# An antibody Fv against a Bacillaceae IDEAL domain-containing protein

The starting design was an antibody Fv that sat across the strands of an IDEAL domain-containing protein from Bacillaceae, reaching a neighbouring helix and loops. All structures and outcomes here are computed predictions, not measurements.

Target: MDVNGKIIQGEFDRINDEFVLNQVKHFTTQSTLNKDQMDSIYDYLMNHKDEEDGQILTLNEQMLVRLSQEESSQFIEDLNQIRDLYE

Starting design: VH: QVQLVQSGAEVKKPGSSVKVSCKASGYTSNIPTISWVRQAPGQGLEYLGIIFPIDGRTNYNEKFKGRVTITADKSTSTAYMELSSLRSEDTAVYYCARIFVRDKESGSGGVVWGQGTMVTVSS VL: DVVMTQSPLSLPVTLGQPASISCRSSQSLVDEEGVTLLYWFQQRPGQSPRRLIYEVSNRASGVPDRFSGSGSGTDFTLKISRVEAEDVGVYYCMQLLQLPLTFGQGTKLEIK

Binder residues carry H: (heavy) or L: (light), and target residues have no prefix. Numbering is sequential along each chain rather than following an antibody scheme.

In the centre, H:F52 lay against the target's strands, while H:I54 nestled between helix and strand. On one flank, H:R98 paired with E51 in an acidic loop. On the other, L:D31 and L:E33 formed salt bridges with R66 and K25, respectively.

## The hydrophobic centre and its rim

The first mutant was H:I54->N + H:R57->Y. The isoleucine had touched I41, Y44, L45 and L57, and the arginine had hydrogen-bonded to S31 and the backbone of T58 and L59. It ranked lower than the start. Asparagine found hydrogen bonds to S40 and T58 but left I41 and L45, while tyrosine rested against T58 and E61. The new polar contacts probably did not repay the lost hydrophobic burial.

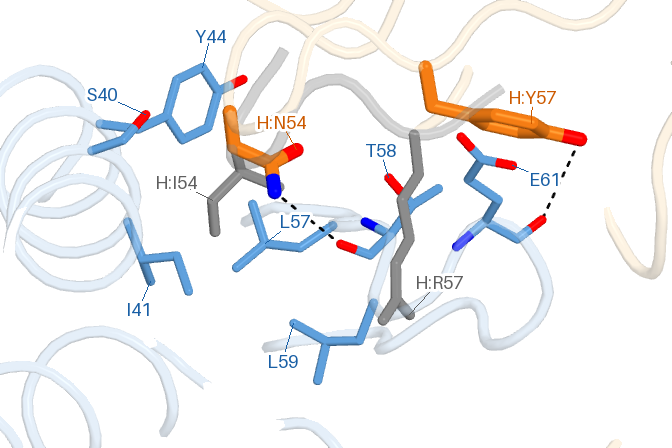
H:I54->N + H:R57->Y near I41, Y44, L57 and T58, with old side chains gray, new ones orange and target residues blue. The close-ups each come from a single predicted structure, whose polar contacts are dashed; the discussion ignores those that don't recur across predictions.

H:F52->D + H:R57->H + H:R98->L + L:L37->D changed that arginine again, along with the ring covering I56, L57, T58 and L64, the bridge to E51 and a leucine against R66. This ranked far lower, and no reliable pose emerged. Placing a carboxylate on a largely hydrophobic surface is one plausible cause.

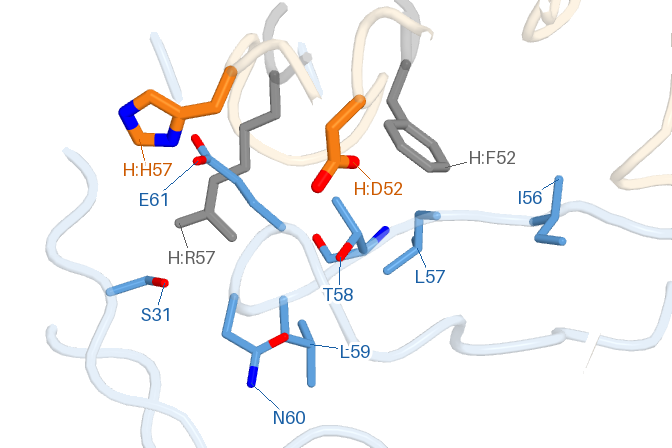
H:F52->D + H:R57->H laid onto the earlier pose, beside S31, I56, L57 and T58.

In H:T33->F + L:L37->E, the threonine had touched I56 and hydrogen-bonded to its backbone, and the leucine had leaned on R66. The pair ranked lower. Glutamate made a salt bridge with R66 and phenylalanine still met I56, but the hydrogen bond disappeared, as did neighbouring contacts with Y44 and E51. The larger ring may have displaced CDR-H1.

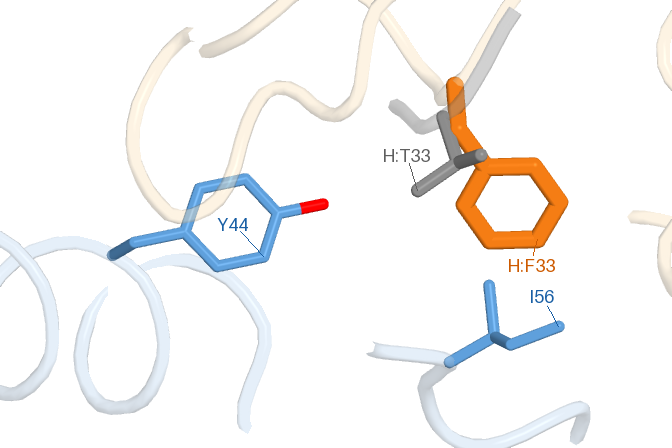
H:T33->F with Y44 and I56.

Next came H:R57->Y + H:V101->Y + H:E105->Y + L:E32->S. Besides the arginine by T58, this replaced a valine against I56 and R66, a heavy-chain glutamate grazing E52 and a light-chain glutamate hydrogen-bonded to H26. It ranked about level with the start, which remained the running best. H:Y57 bonded to the E61 backbone, and H:Y101 reached D53, R66, L67 and S68, but H:Y105 and L:S32 had little contact. Gains and losses may have cancelled.

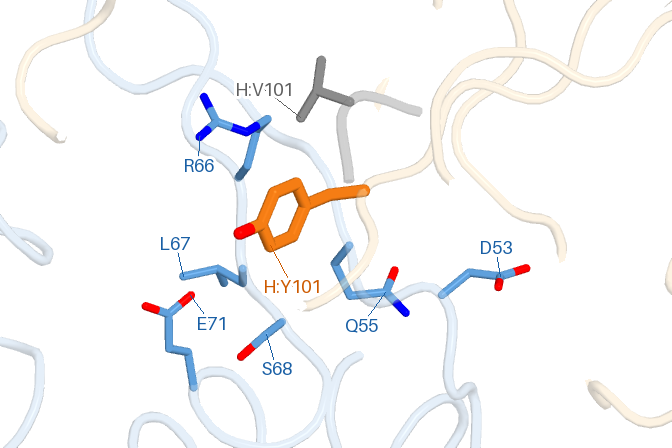
H:V101->Y near D53, R66, L67 and S68, with the old binder laid onto the new pose.

H:N30->S + H:I54->T + H:G109->A + L:E33->Y altered an asparagine touching Y44 and H48, the central isoleucine, a glycine with no lasting contact and the partner of K25. The mutant ranked far lower and could not be placed with confidence. A smaller, more polar residue in the centre and the removal of a salt bridge could both have contributed.

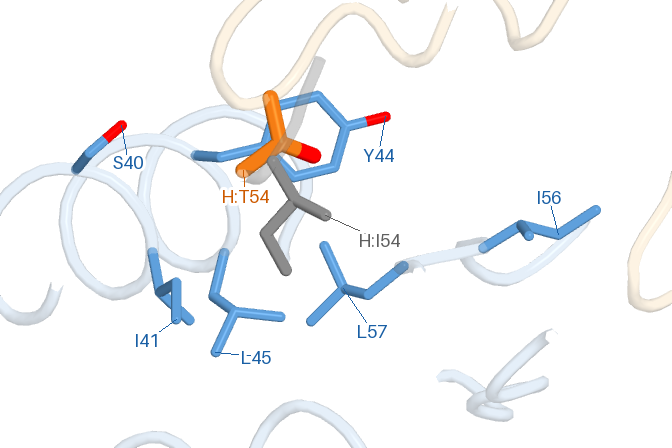
H:I54->T among I41, Y44, L45 and L57.

## The acidic loop and the strand edge

H:R57->K + H:D103->S replaced the arginine bonded to S31, T58 and L59, and an aspartate lying close to D53. It ranked higher and became the running best. Lysine kept only the contact with T58, serine brushed E52 and D53, and L:E33 gained a salt bridge to R66. Relief of repulsion at the acidic loop is a likely explanation, though neither replacement was tested alone.

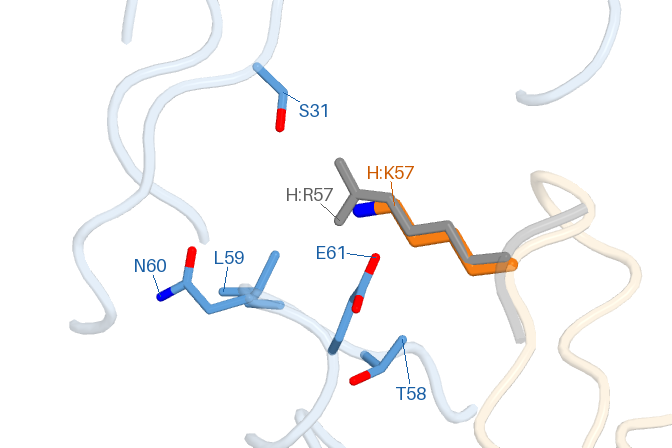
H:R57->K beside S31, T58, L59 and E61.

On that background, H:I54->L + H:R102->E changed the isoleucine between helix and strand and an arginine near the like-charged R66. The result ranked lower. H:E102 made a backbone hydrogen bond with D53, and H:R98 gained a bridge to it, but leucine no longer reached L45. This suggests that shape matters in the centre as well as hydrophobicity.

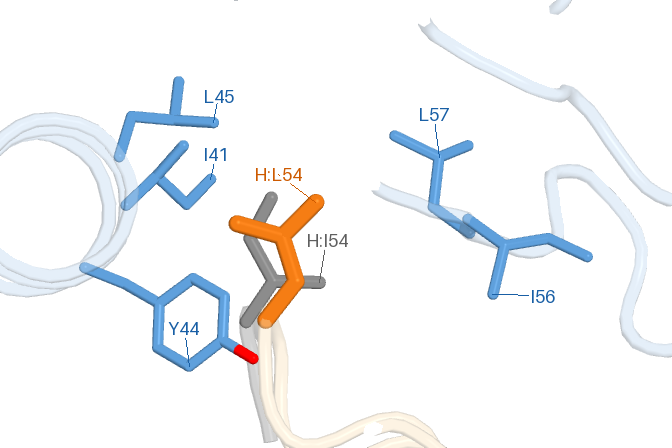
H:I54->L among I41, Y44, L45 and L57.

H:P32->R + H:D55->Q involved residues with only glancing contacts, the proline with Y44 and H48 and the aspartate with I41. This mutant ranked higher, and both replacements were carried forward. H:R32 formed salt bridges with E51 and D53, while H:R98 switched from E51 to D53. H:Q55 lay along L57 and T58 and hydrogen-bonded to the T58 backbone. Better charge matching and a neutral donor at the strand edge may each have helped.

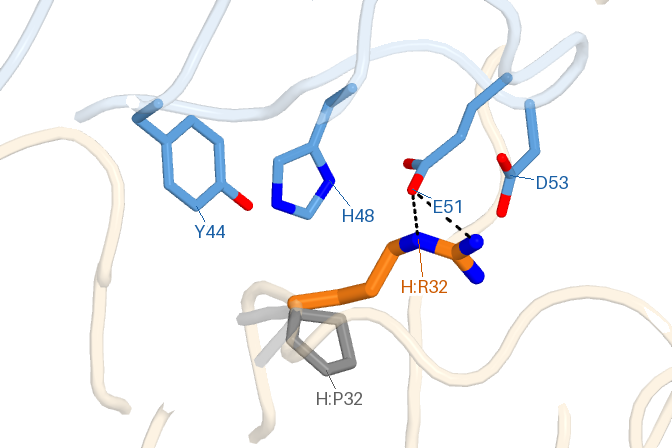
H:P32->R with Y44, H48, E51 and D53.

## The K25 loop, the central strands and R66

In L:E32->T + L:E33->T, both glutamates had touched F27, and the second had also met H26 and bridged to K25 and R66. It ranked lower than the running best. The threonines retained only F27. Losing the salt bridges apparently outweighed any relief from removing a negative charge near E71.

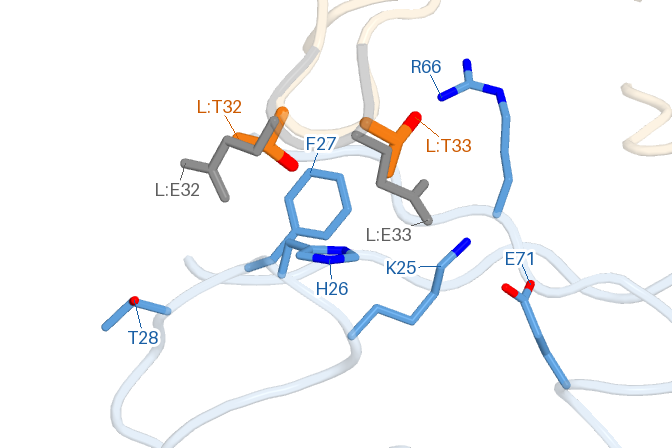
L:E32->T + L:E33->T near K25, H26, F27, R66 and E71.

H:R32->N + H:F52->H + H:R98->K + L:E32->M exchanged the arginines facing the acidic loop, the central ring and a glutamate against F27. This combination ranked far lower. Asparagine hydrogen-bonded to the target's Y44 and Q55, lysine found no steady partner, and methionine touched H26 and F27. Histidine met Y44, L57 and the I56 backbone but left T58 and L64. Lost charge pairing and poorer strand coverage probably added up.

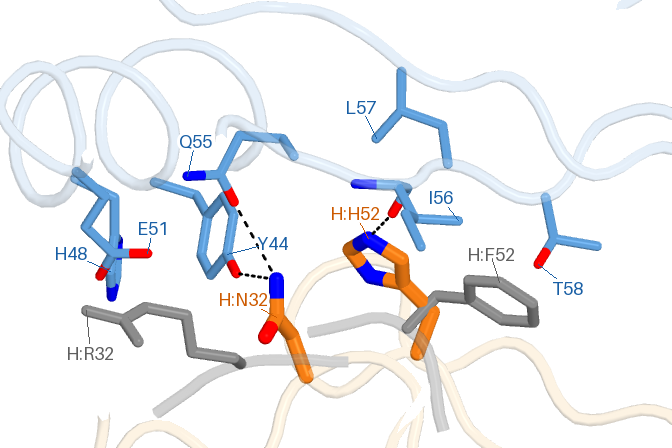
H:R32->N + H:F52->H with the target's Y44, E51, Q55, I56 and L57.

With H:T28->R + H:Q55->I, the outgoing threonine had only skimmed E51, whereas the glutamine had engaged L57 and T58. The mutant ranked far lower, leaving its pose uncertain. An isoleucine side chain cannot hydrogen-bond to the T58 backbone, which may be part of the reason.

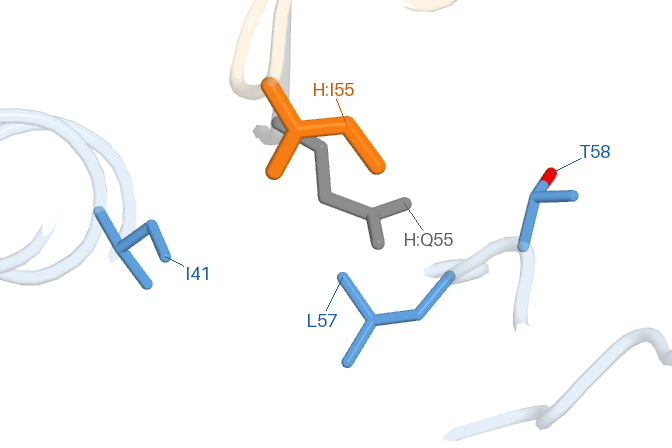
H:Q55->I beside I41, L57 and T58.

H:F52->K + H:I54->Y + L:V35->A + L:L97->N replaced both central hydrophobic residues, plus light-chain residues in marginal contact with R66 and L64. It ranked far lower, with no dependable placement. A charge over the strands and a bulky ring against the helix probably suited the centre poorly.

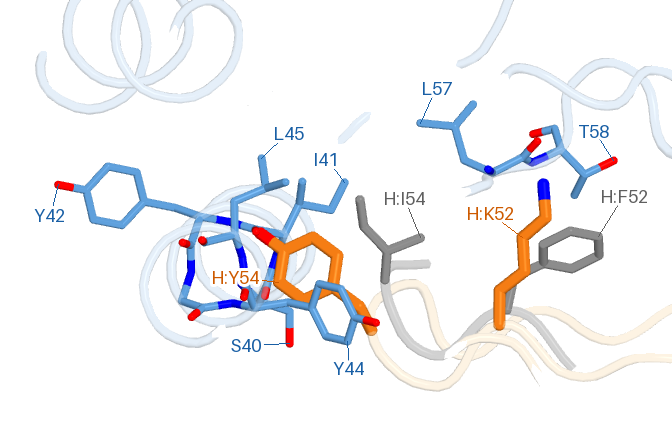
H:F52->K + H:I54->Y laid onto the earlier pose, near I41, Y44, L45 and L57.

H:F52->Y + H:R98->T + L:E32->L + L:L37->Y changed residues that had contacted the strands, D53, F27 and R66, respectively. This too ranked far lower, and its geometry was unresolved. Burying a hydroxyl, losing a salt bridge or crowding R66 could each explain it.

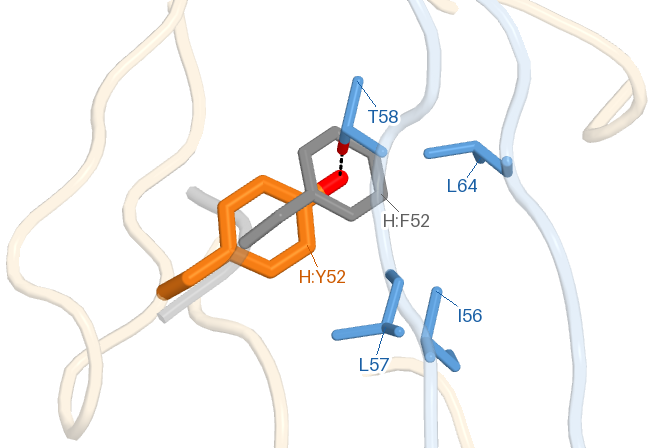
H:F52->Y with I56, L57, T58 and L64.

In L:L37->Y + L:P100->Q, the leucine had rested on R66 and the proline had made no consistent target contact. The pair ranked far lower, without a trustworthy pose to explain why. Tyrosine may have been too large, or the proline may have been holding CDR-L3 in shape.

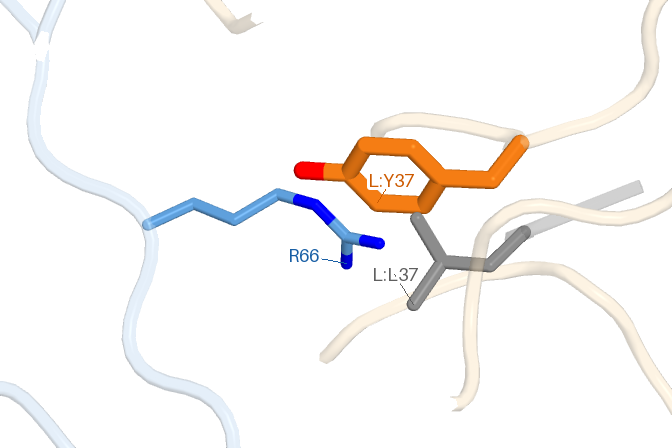
L:L37->Y beside R66.

H:Q55->S + L:D31->W replaced the glutamine bonded to the T58 backbone and an aspartate paired with R66. It ranked far lower than the running best and had no well-defined position on the target. Serine may have been too short to reach the strand, and tryptophan could not supply the aspartate's charge.

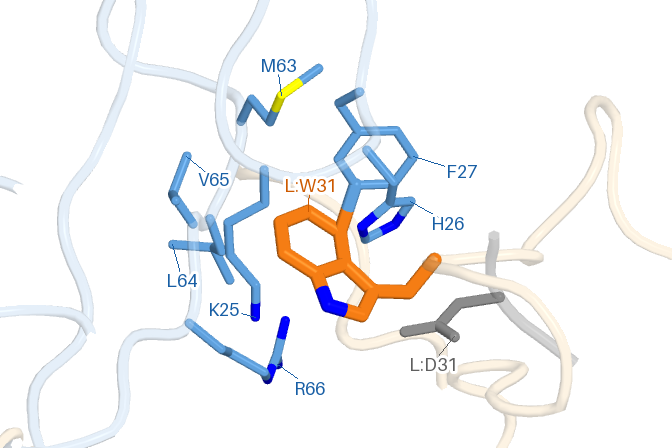
L:D31->W near K25, F27, L64 and R66.

Then came H:S108->T + L:E32->P + L:L37->Q + L:L96->S. The serine had lacked a steady contact, the glutamate had touched F27, L:L37 had lain against R66 and L:L96 had grazed L64. The mutant ranked higher and became the running best with all four replacements. L:Q37 and L:S96 both hydrogen-bonded to R66, proline sat against H26 and F27, and H:T108 still had no regular partner. Compact, neutral acceptors plausibly suited the R66 guanidinium group, but the credit cannot be divided.

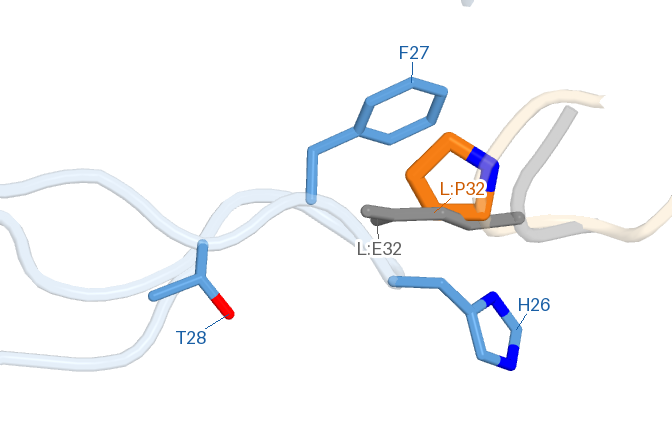
L:E32->P with H26, F27 and T28.

## The Y44 helix and the strand face

H:I31->V + H:P53->L changed an isoleucine whose backbone bonded to Y44 and a proline resting on the same residue. This ranked lower. Both interactions survived, and new ones appeared elsewhere with Y44 and G54, so the contacts do not explain the result.

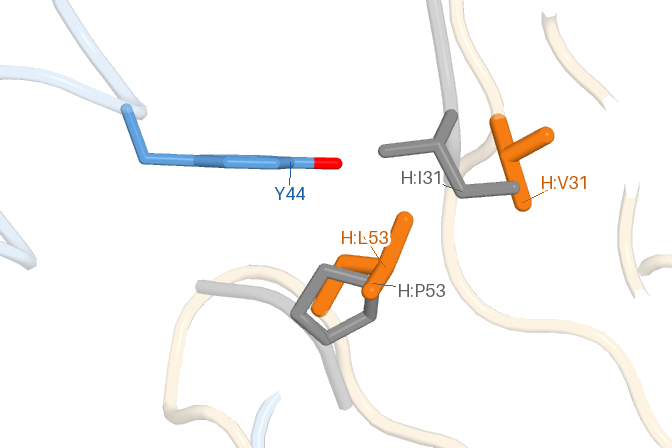
H:I31->V + H:P53->L around Y44.

In H:F52->L + L:Q37->H, the ring had spanned I56, L57, T58 and L64, and the glutamine had hydrogen-bonded to R66. The mutant ranked lower. Leucine reached only I56 and L57, histidine touched R66 without the hydrogen bond, and H:I54 lost I41. A new salt bridge from H:K57 to E61 apparently did not compensate.

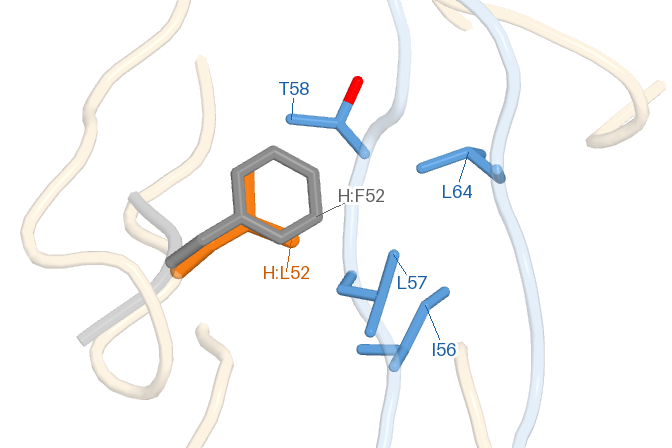
H:F52->L with I56, L57, T58 and L64.

## The interface as a whole

The best design overall carried H:P32->R + H:D55->Q + H:R57->K + H:D103->S + H:S108->T + L:E32->P + L:L37->Q + L:L96->S. It ranked far higher than the start, and its interface was predicted with confidence.

Final design: VH: QVQLVQSGAEVKKPGSSVKVSCKASGYTSNIRTISWVRQAPGQGLEYLGIIFPIQGKTNYNEKFKGRVTITADKSTSTAYMELSSLRSEDTAVYYCARIFVRSKESGTGGVVWGQGTMVTVSS VL: DVVMTQSPLSLPVTLGQPASISCRSSQSLVDPEGVTQLYWFQQRPGQSPRRLIYEVSNRASGVPDRFSGSGSGTDFTLKISRVEAEDVGVYYCMQSLQLPLTFGQGTKLEIK

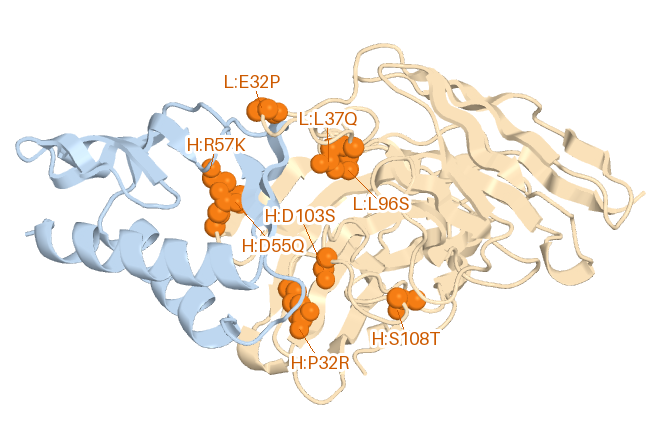
The final complex, with the target pale blue, the binder pale orange and side chains that differ from the start as orange spheres.

Every mutant combined replacements, so preferences at single positions remain inferences. In the centre, the predictions favored phenylalanine at H:52 over the strands and isoleucine at H:54 against I41, Y44, L45 and L57, with glutamine at H:55 bonding to the T58 backbone. Facing E51 and D53, they favored arginines at H:32 and H:98 and a neutral residue at H:103. On the light chain, they favored an acid at L:33 for K25, proline at L:32 against H26 and F27, and neutral hydrogen-bonding side chains at L:37 and L:96 around R66.

The predictions argued against disturbing the centre, since every mutant that changed H:F52 or H:I54, even conservatively, ranked lower. They also disfavored combinations that removed the arginines facing the acidic loop, gave up the H:55 glutamine, or put an aromatic ring at L:31 or L:37 beside R66.